A binder to this face of Anaphase-promoting complex subunit 10 has to cover exposed nonpolar side chains while accommodating the amides, hydroxyls and charges scattered among them on strands and loops. Every structure here is computed, and each verdict on binding is a prediction about the interface, not a measurement.

The target sequence: MTTPNKTPPGADPKQLERTGTVREIGSQAVWSLSSCKPGFGVDQLRDDNLETYWQSDGSQPHLVNIQFRRKTTVKTLCIYADYKSDESYTPSKISVRVGNNFHNLQEIRQLELVEPSGWIHVPLTDNHKKPTRTFMIQIAVLANHQNGRDTHMRQIKIYTPVEESSIGKFPRCTTIDFMMYRSIR

The starting design, a 71-residue minibinder: SSEREAERRELMEDKRMFIANAMEEIRQMRERIARFRSNRKKAAQRQELRREIREMQALARQTQAELRALQ

Predicted complex (target, then binder):
């Protein structure tokens, strides 16, 4: 087996937002976690602060469940992970699943991360290179570096394409601030 | 128009799906509380899960009311 190169960081997702071709929609979703240390949950994944992190507190796989109020078009998932900061808490293997319910999730991407140092851009396109329509996204941390048990992630962002025909049909939203406090332990 | 009726039916189905998924998440959270019931060191985690269940129940009830209003 060849020695893999370190996972190179992708561009800051704010650059993608500036193009006007995508919109971040994670605030429209209901978030839950398989576990978290108190104070290290969903708020830390969504606060635009790379010094904070979600820390799991349980057994693998560690899950981030992202459930939309409506079937939603998703194009790109961005995850921030940093090996130098998080060492054995740094994810090394991630499965990204999509589907309409918890029992019919299908893996759309599997990632192997080697000492990542920033943003990881995960395409959510189907086999025909089209964005996926889904009710939910599940991010599963299957393994960590150094055989660590619990995991850190520092930010997660979800992007939908902005299309001309969608201008008058944005999904209805509930109170976003209350939904962003729906983390589990 | 038939286009508006199709959009309404799609919205109703989305709300039904959301309610079903919310109830499954509540079930999973209750199972997690049950696993922690005998572990005194997990009292804070149990309390957090009960709060999250109440919030999810409220969201499901709100969505059910929205669904009824579409009928």
């Amino acid at each position: 087996m060849t020695t893999p190169n370190k996972t190179p960081p992708g561009a800051d997702p704010k650059q993608l937002e500036r193009t006007g071709t995508v919109r971040e929609i994670g605030s429209q979703a209901v978030w839950s976690l398989s576990s978290c240390k108190p104070g290290f949950g969903v708020d830390q994944l969504r606060d635009d602060n790379l010094e904070t992190y979600w820390q799991s507190d349980g057994s693998q796989p560690h899950l981030v469940n992202i459930q939309f109020r409506r079937k939603t078009t998703v194009k790109t998932l961005c995850i921030y992970a940093d090996y130098k900061s998080d060492e054995s808490y740094t994810p090394s293997k991630i499965s990204v699943r999509v589907g309409n319910n918890f029992h019919n999730l299908q893996e759309i991407r599997q990632l192997e991360l080697v000492e990542p140092s920033g943003w990881i851009h995960v395409p959510l396109t189907d086999n025909h290179k089209k964005p996926t329509r889904t009710f939910m996204i599940q991010i599963a941390v299957l393994a960590n570096h150094q055989n660590g048990r619990d995991t850190h992630m520092r930010q997660i962002k979800i992007y939908t394409p902005v299309e001309e025909s969608s201008i008058g049909k944005f999904p209805r939203c509930t109170t976003i601030d209350f939904m962003m406090y729906r983390s589990i332990r | 128009s038939s286009e508006r009726e199709a959009e309404r039916r799609e919205l109703m189905e989305d709300k039904r799906m959301f309610i079903a998924n919310a109830m499954e998440e509540i079930r999973q959270m209750r199972e997690r509380i049950a696993r922690f019931r005998s572990n005194r060191k997990k009292a804070a985690q149990r309390q957090e899960l009960r709060r999250e269940i109440r919030e999810m129940q409220a969201l499901a009830r709100q969505t059910q009311a929205e669904l009824r209003a579409l009928q």

The binder has two helices joined by a loop. On the first, D14 and M17 meet target F135, F18 lies against target V30, Q67 and R69, and E24 and E25 rest on target F102. The loop and second helix reach target D57, V30 and R69. Replacements are always in the binder, and each candidate is made from and compared with the working design, the best so far.

The first candidate carries K41G, in the connecting loop, where the lysine has no lasting contact with the target. Computed binding stays about level. The glycine finds no partner either, and although the pose shifts, the lysine side chain appears dispensable. The starting sequence remains the working design.

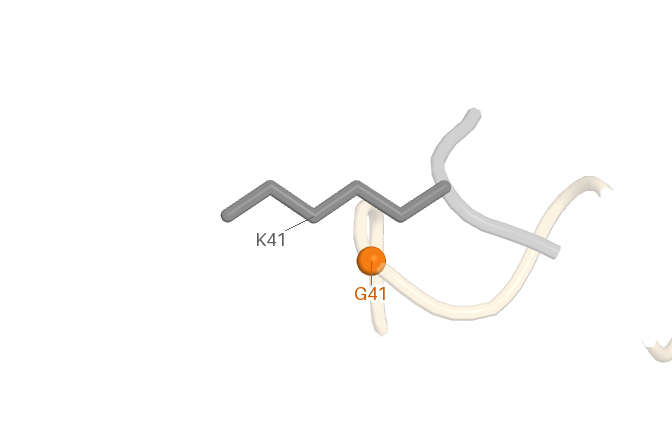
K41G, with the old side chain gray and the new one orange; target residues, blue in the close-ups, are too distant to appear here. Only one of the repeated predictions is pictured each time, with dashes for its possible hydrogen bonds; the text counts only contacts that most of the models share.

E55P and T63L come together on the second helix. E55 makes no persistent contact, while T63 hydrogen-bonds to target R69. The modelled interaction gets much weaker, and both are dropped. P55 gains no contact, L63 only grazes target R69, and salt bridges vanish between binder D14 and target R70 and between binder K42 and target D57. Proline may distort the helix, and leucine has no hydroxyl to offer the arginine, but their effects cannot be separated.

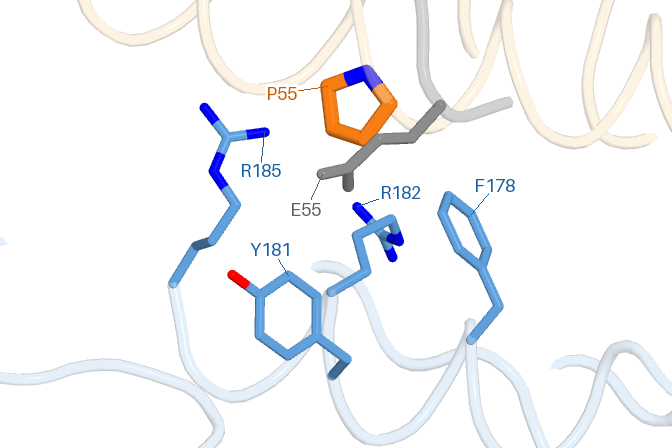
E55P, shown with target F178, Y181, R182 and R185.

L49E replaces a second-helix leucine that has no regular partner on the target. Computed binding goes down sharply, so the leucine stays. The candidate cannot be placed reliably, which leaves no contacts to interpret. One possibility is that the leucine helps hold the helices together and a charge disturbs that packing.

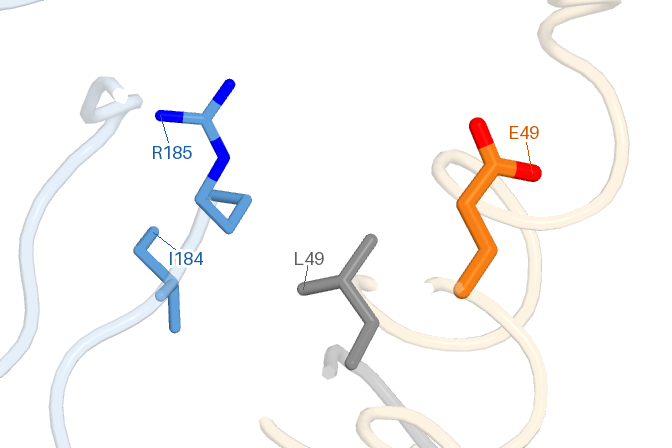
L49E laid onto the earlier pose, with target I184 and R185.

E25A shortens a first-helix glutamate that hydrogen-bonds to target S32 and leans on target F102. The modelled interaction gets stronger, and this becomes the working design. Alanine gives up the hydrogen bond but still meets F102, and the pose shifts. A small, helix-favoring nonpolar residue plausibly suits the aromatic ring better than a carboxylate, which is costly to withdraw from water.

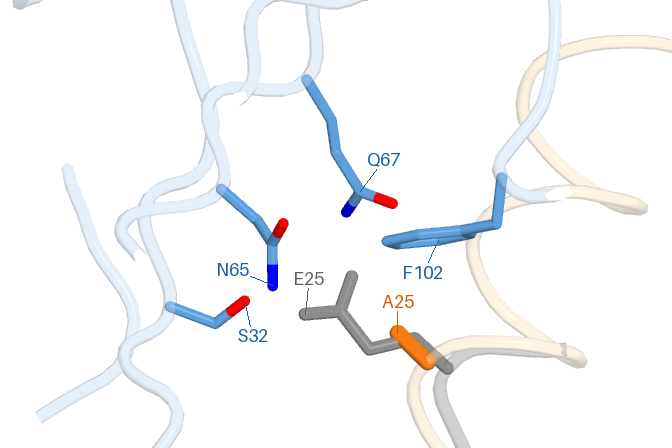
E25A among target S32, N65, Q67 and F102.

One turn along, Q28M replaces a glutamine that just brushes target F102. There is little change in computed binding, and Q28 is retained. Methionine does settle against the ring, and binder E24 gains a hydrogen bond to target H103, but these added contacts bring no evident benefit.

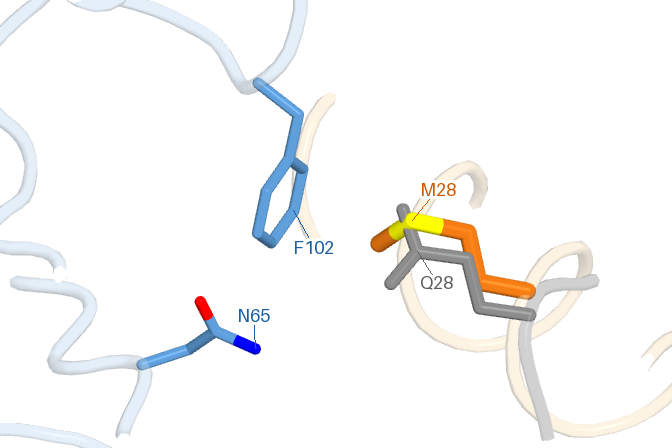
Q28M beside target N65 and F102.

F36L changes a phenylalanine late in the first helix that does not engage the target. The modelled interaction is about as strong as before, and the working design stands. Leucine also stays clear, suggesting that either nonpolar residue can serve here.

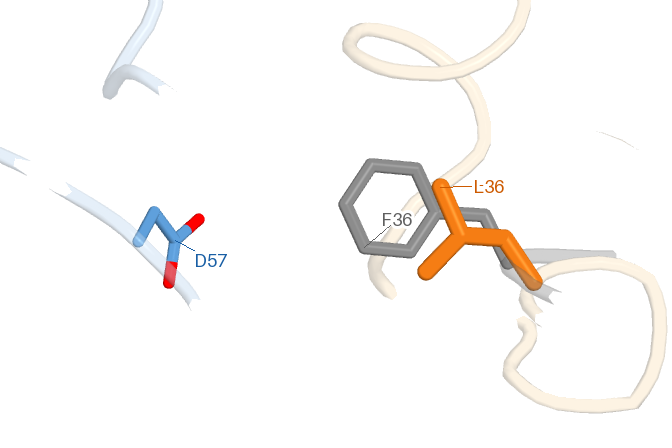
F36L, shown with target D57.

The next candidate pairs N21H with R32M on the first helix. N21 hydrogen-bonds to the backbone of target N100 and lies against target N101; R32 rests on target S34 and hydrogen-bonds to its backbone. Computed binding falls a long way, and neither is kept. No dependable pose emerges. Disrupting both links to the target backbone could explain this, though either replacement might be chiefly responsible.

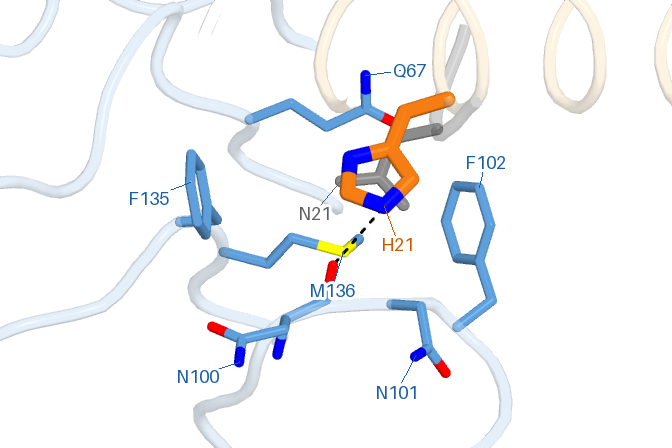
N21H with target Q67, N100, N101, F102, F135 and M136.

S1G and R40E alter the binder's amino terminus and connecting loop, at residues with no sustained target contact. Computed binding holds roughly steady, and the pair is set aside. Neither new residue reaches the target, which probably explains why even a charge reversal is tolerated.

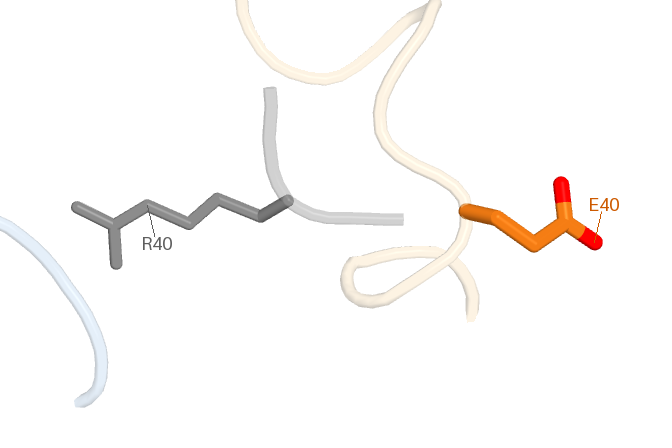
R40E, with the old binder laid onto the new pose and no target residue near enough to draw.

E7L and N21M combine a change at a first-helix glutamate that lacks a target partner with another at the asparagine bonded to target N100. The result is a far weaker modelled interaction, and both are discarded. L7 stays off the target. M21 fits against target N101, F135 and M136, but the backbone hydrogen bond is gone. Nonpolar packing seems a poor substitute for that bond, although E7L may contribute.

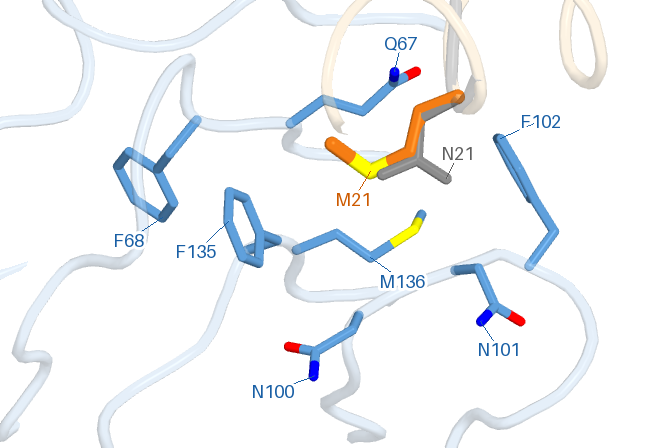
N21M surrounded by target Q67, F68, N100, N101, F102, F135 and M136.

E7R and N21S revisit the same positions, the unengaged glutamate and the asparagine that meets target N100 and N101. Computed binding again goes down steeply, leaving the working design unchanged. S21 hydrogen-bonds to target Q67 instead, binder E24 picks up target H103, and R7 sits near the similarly charged target R70. Repulsion between the arginines, loss of the N100 bond, or both could be at work.

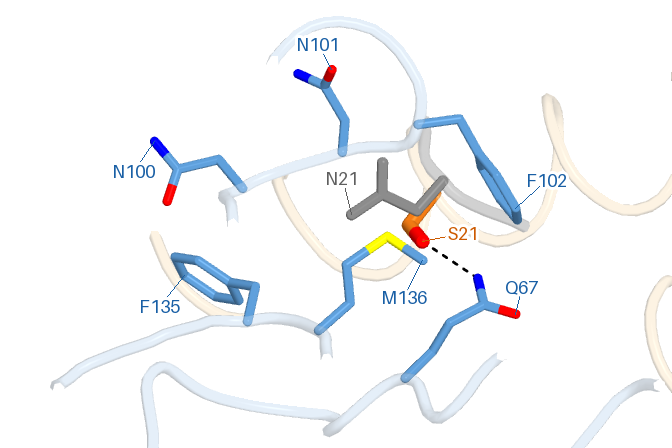
N21S near target Q67, N100, N101, F102, F135 and M136.

A22L, on the first helix, arrives with S38G in the loop. Neither original residue touches the target consistently. Computed binding goes up, and both enter the working design. L22 now covers target V30, while G38 makes no contact. Binder M56 and L59 give up their packing against V30, and binder R32 its packing against target S34. Leucine reaching a nonpolar side chain that alanine could not is the likelier explanation, but an effect of the more flexible loop is not excluded.

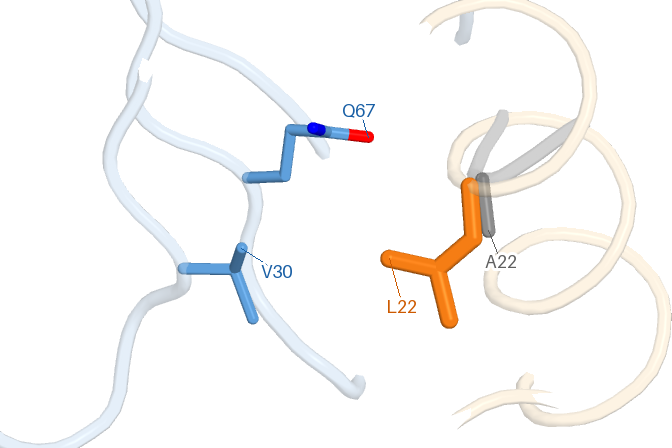
A22L beside target V30 and Q67.

F18I and E55V are tried together. F18 lies across target V30, F68 and R69, whereas E55 only skims target R182. The modelled interaction gets weaker, so neither is carried forward. In a shifted pose, I18 meets target R69 and F135, and V55 has no partner. Binder M56 regains target V30, but binder D14 stops resting on target R70. The shorter, branched isoleucine probably cannot span the surface that the ring covers, though its effect is not isolated.

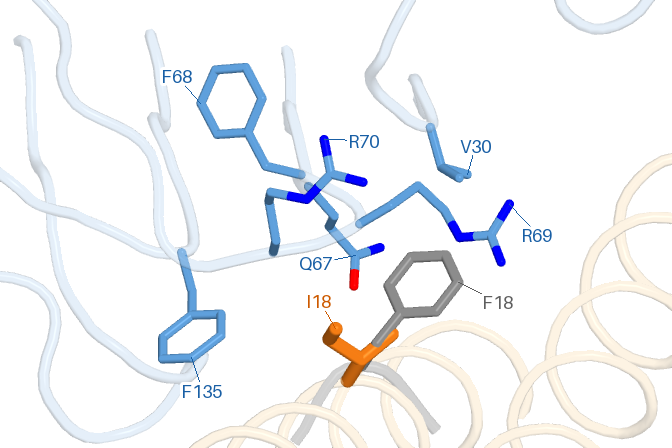
F18I with target V30, Q67, F68, R69, R70 and F135.

A44E, Q45Y and L59I all fall on the second helix. A44 has no stable contact, Q45 rests on target P38, and L59 lightly touches target V30 and R69. This candidate strengthens the modelled interaction and becomes the working design. E44 now lies against P38, Y45 grazes target S34, S35, C36 and P38, and I59 keeps the leucine's light contacts. Binder M56 returns to V30. Broader coverage of the target loop and repacking near V30 may both help, but no single replacement can take the credit.

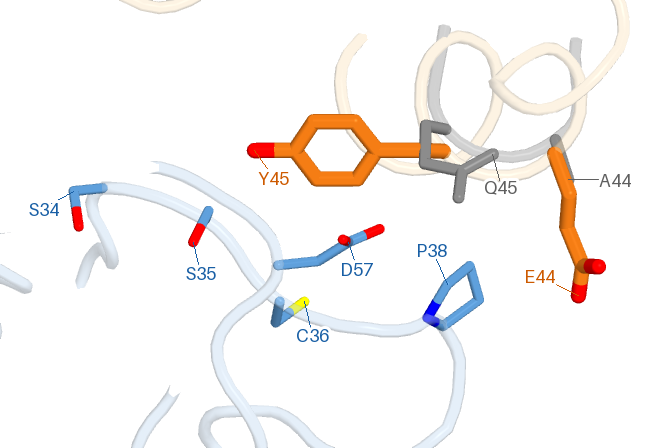
Q45Y and A44E alongside target S34, S35, C36, P38 and D57.

F18S and N21F change the ring lying on target V30, F68 and R69 and the amide bonded to target N100. A large drop in computed binding follows, and the pair is rejected. The pose is too uncertain to assign contacts. Presumably serine leaves nonpolar surface uncovered, while phenylalanine adds bulk and cannot make the asparagine's hydrogen bond.

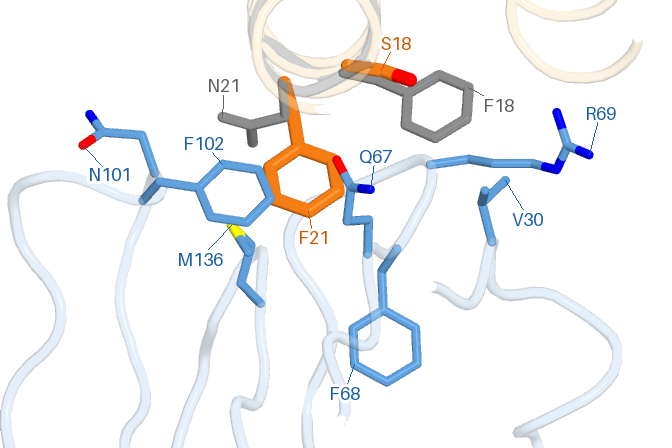
N21F and F18S laid onto the earlier pose, with target V30, Q67, F68, R69, N101, F102 and M136.

D14G, F18M and A25V run along the first helix. D14 sits against target R70 and F135, F18 against target V30, F68 and R69, and A25 against target F102. The modelled interaction weakens greatly, and none is kept. G14 makes only glancing contacts, though M18 retains the ring's partners and adds target Q67, and V25 still meets F102. Binder E10 gains a salt bridge to target R133, but binder L11, L22 and Q28 lose their packing on target R70, V30 and F102, respectively. Glycine and valine both favor helices less than the residues they replace, so the whole helix may sit less well; the individual effects are unresolved.

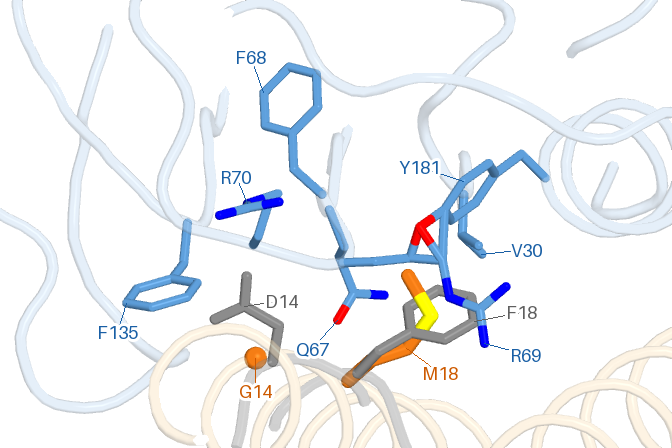
F18M and D14G with target V30, Q67, F68, R69, R70, F135 and Y181.

M56F changes the second-helix methionine that touches target V30. Computed binding is essentially unmoved, and M56 stays. Phenylalanine keeps V30 and adds target S32, so there seems to be room for a ring without a clear reward for it.

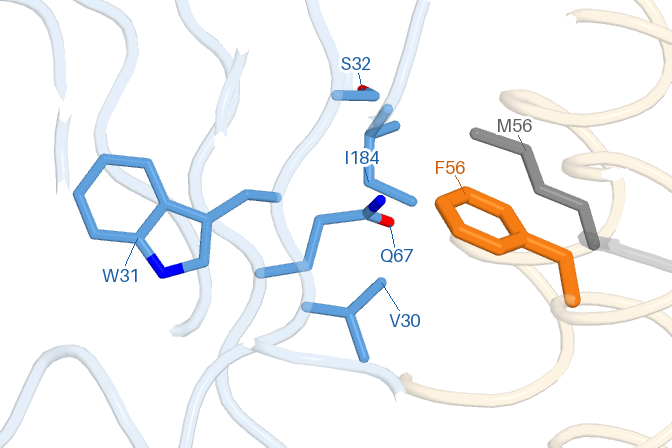
M56F near target V30, W31, S32, Q67 and I184.

L11K replaces a first-helix leucine that lies along target R70. The modelled interaction remains much the same, and the leucine is retained. Lysine makes no lasting contact, which suggests that this packing at the edge of the site contributes little.

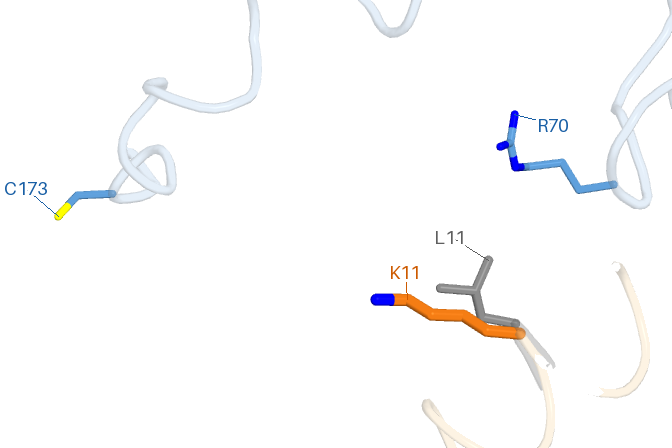
L11K, shown with target R70 and C173.

The best design overall carries A22L, E25A, S38G, A44E, Q45Y and L59I. Its computed binding is far stronger than that of the start, and its interface is predicted with confidence.

The final sequence: SSEREAERRELMEDKRMFIANLMEAIRQMRERIARFRGNRKKAEYRQELRREIREMQAIARQTQAELRALQ

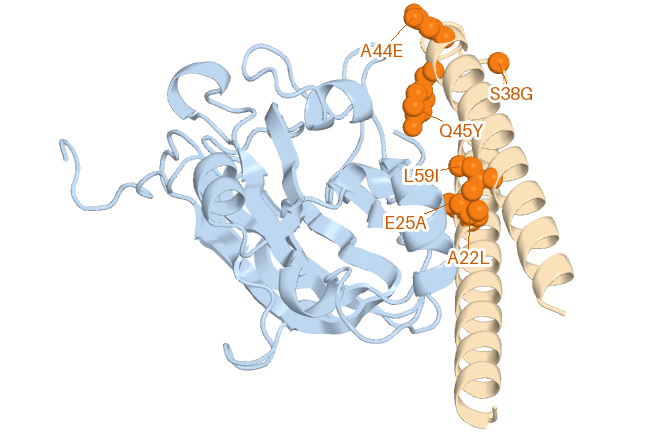
The final complex, with the target pale blue, the binder pale orange and side chains that differ from the start as orange spheres.

For this target, the predictions favor a helix that combines nonpolar packing with hydrogen bonds to exposed backbone. Its center is an aromatic ring at binder position 18, over target V30, F68 and R69, and an asparagine at 21, bonded to the backbone of target N100. Every candidate that changes either has weaker predicted binding, though each also carries another replacement. Beside target F102, alanine at binder position 25 is favored over glutamate, the only gain traced to a single replacement. A leucine at 22 reaching target V30, and glutamate and tyrosine at 44 and 45 by target P38, belong to favored combinations. Binder D14 and M17 on target F135, binder R32 bonded to the backbone of target L33, and binder K42 paired with target D57 extend the interface.

The predictions argue against a glutamate at binder position 49 and, less directly, against proline or glycine within the helices and an arginine close to target R70. The replacements tried at binder positions 1, 11, 36, 40 and 41 matter little, and extra packing at 28 or 56 does not by itself raise computed binding.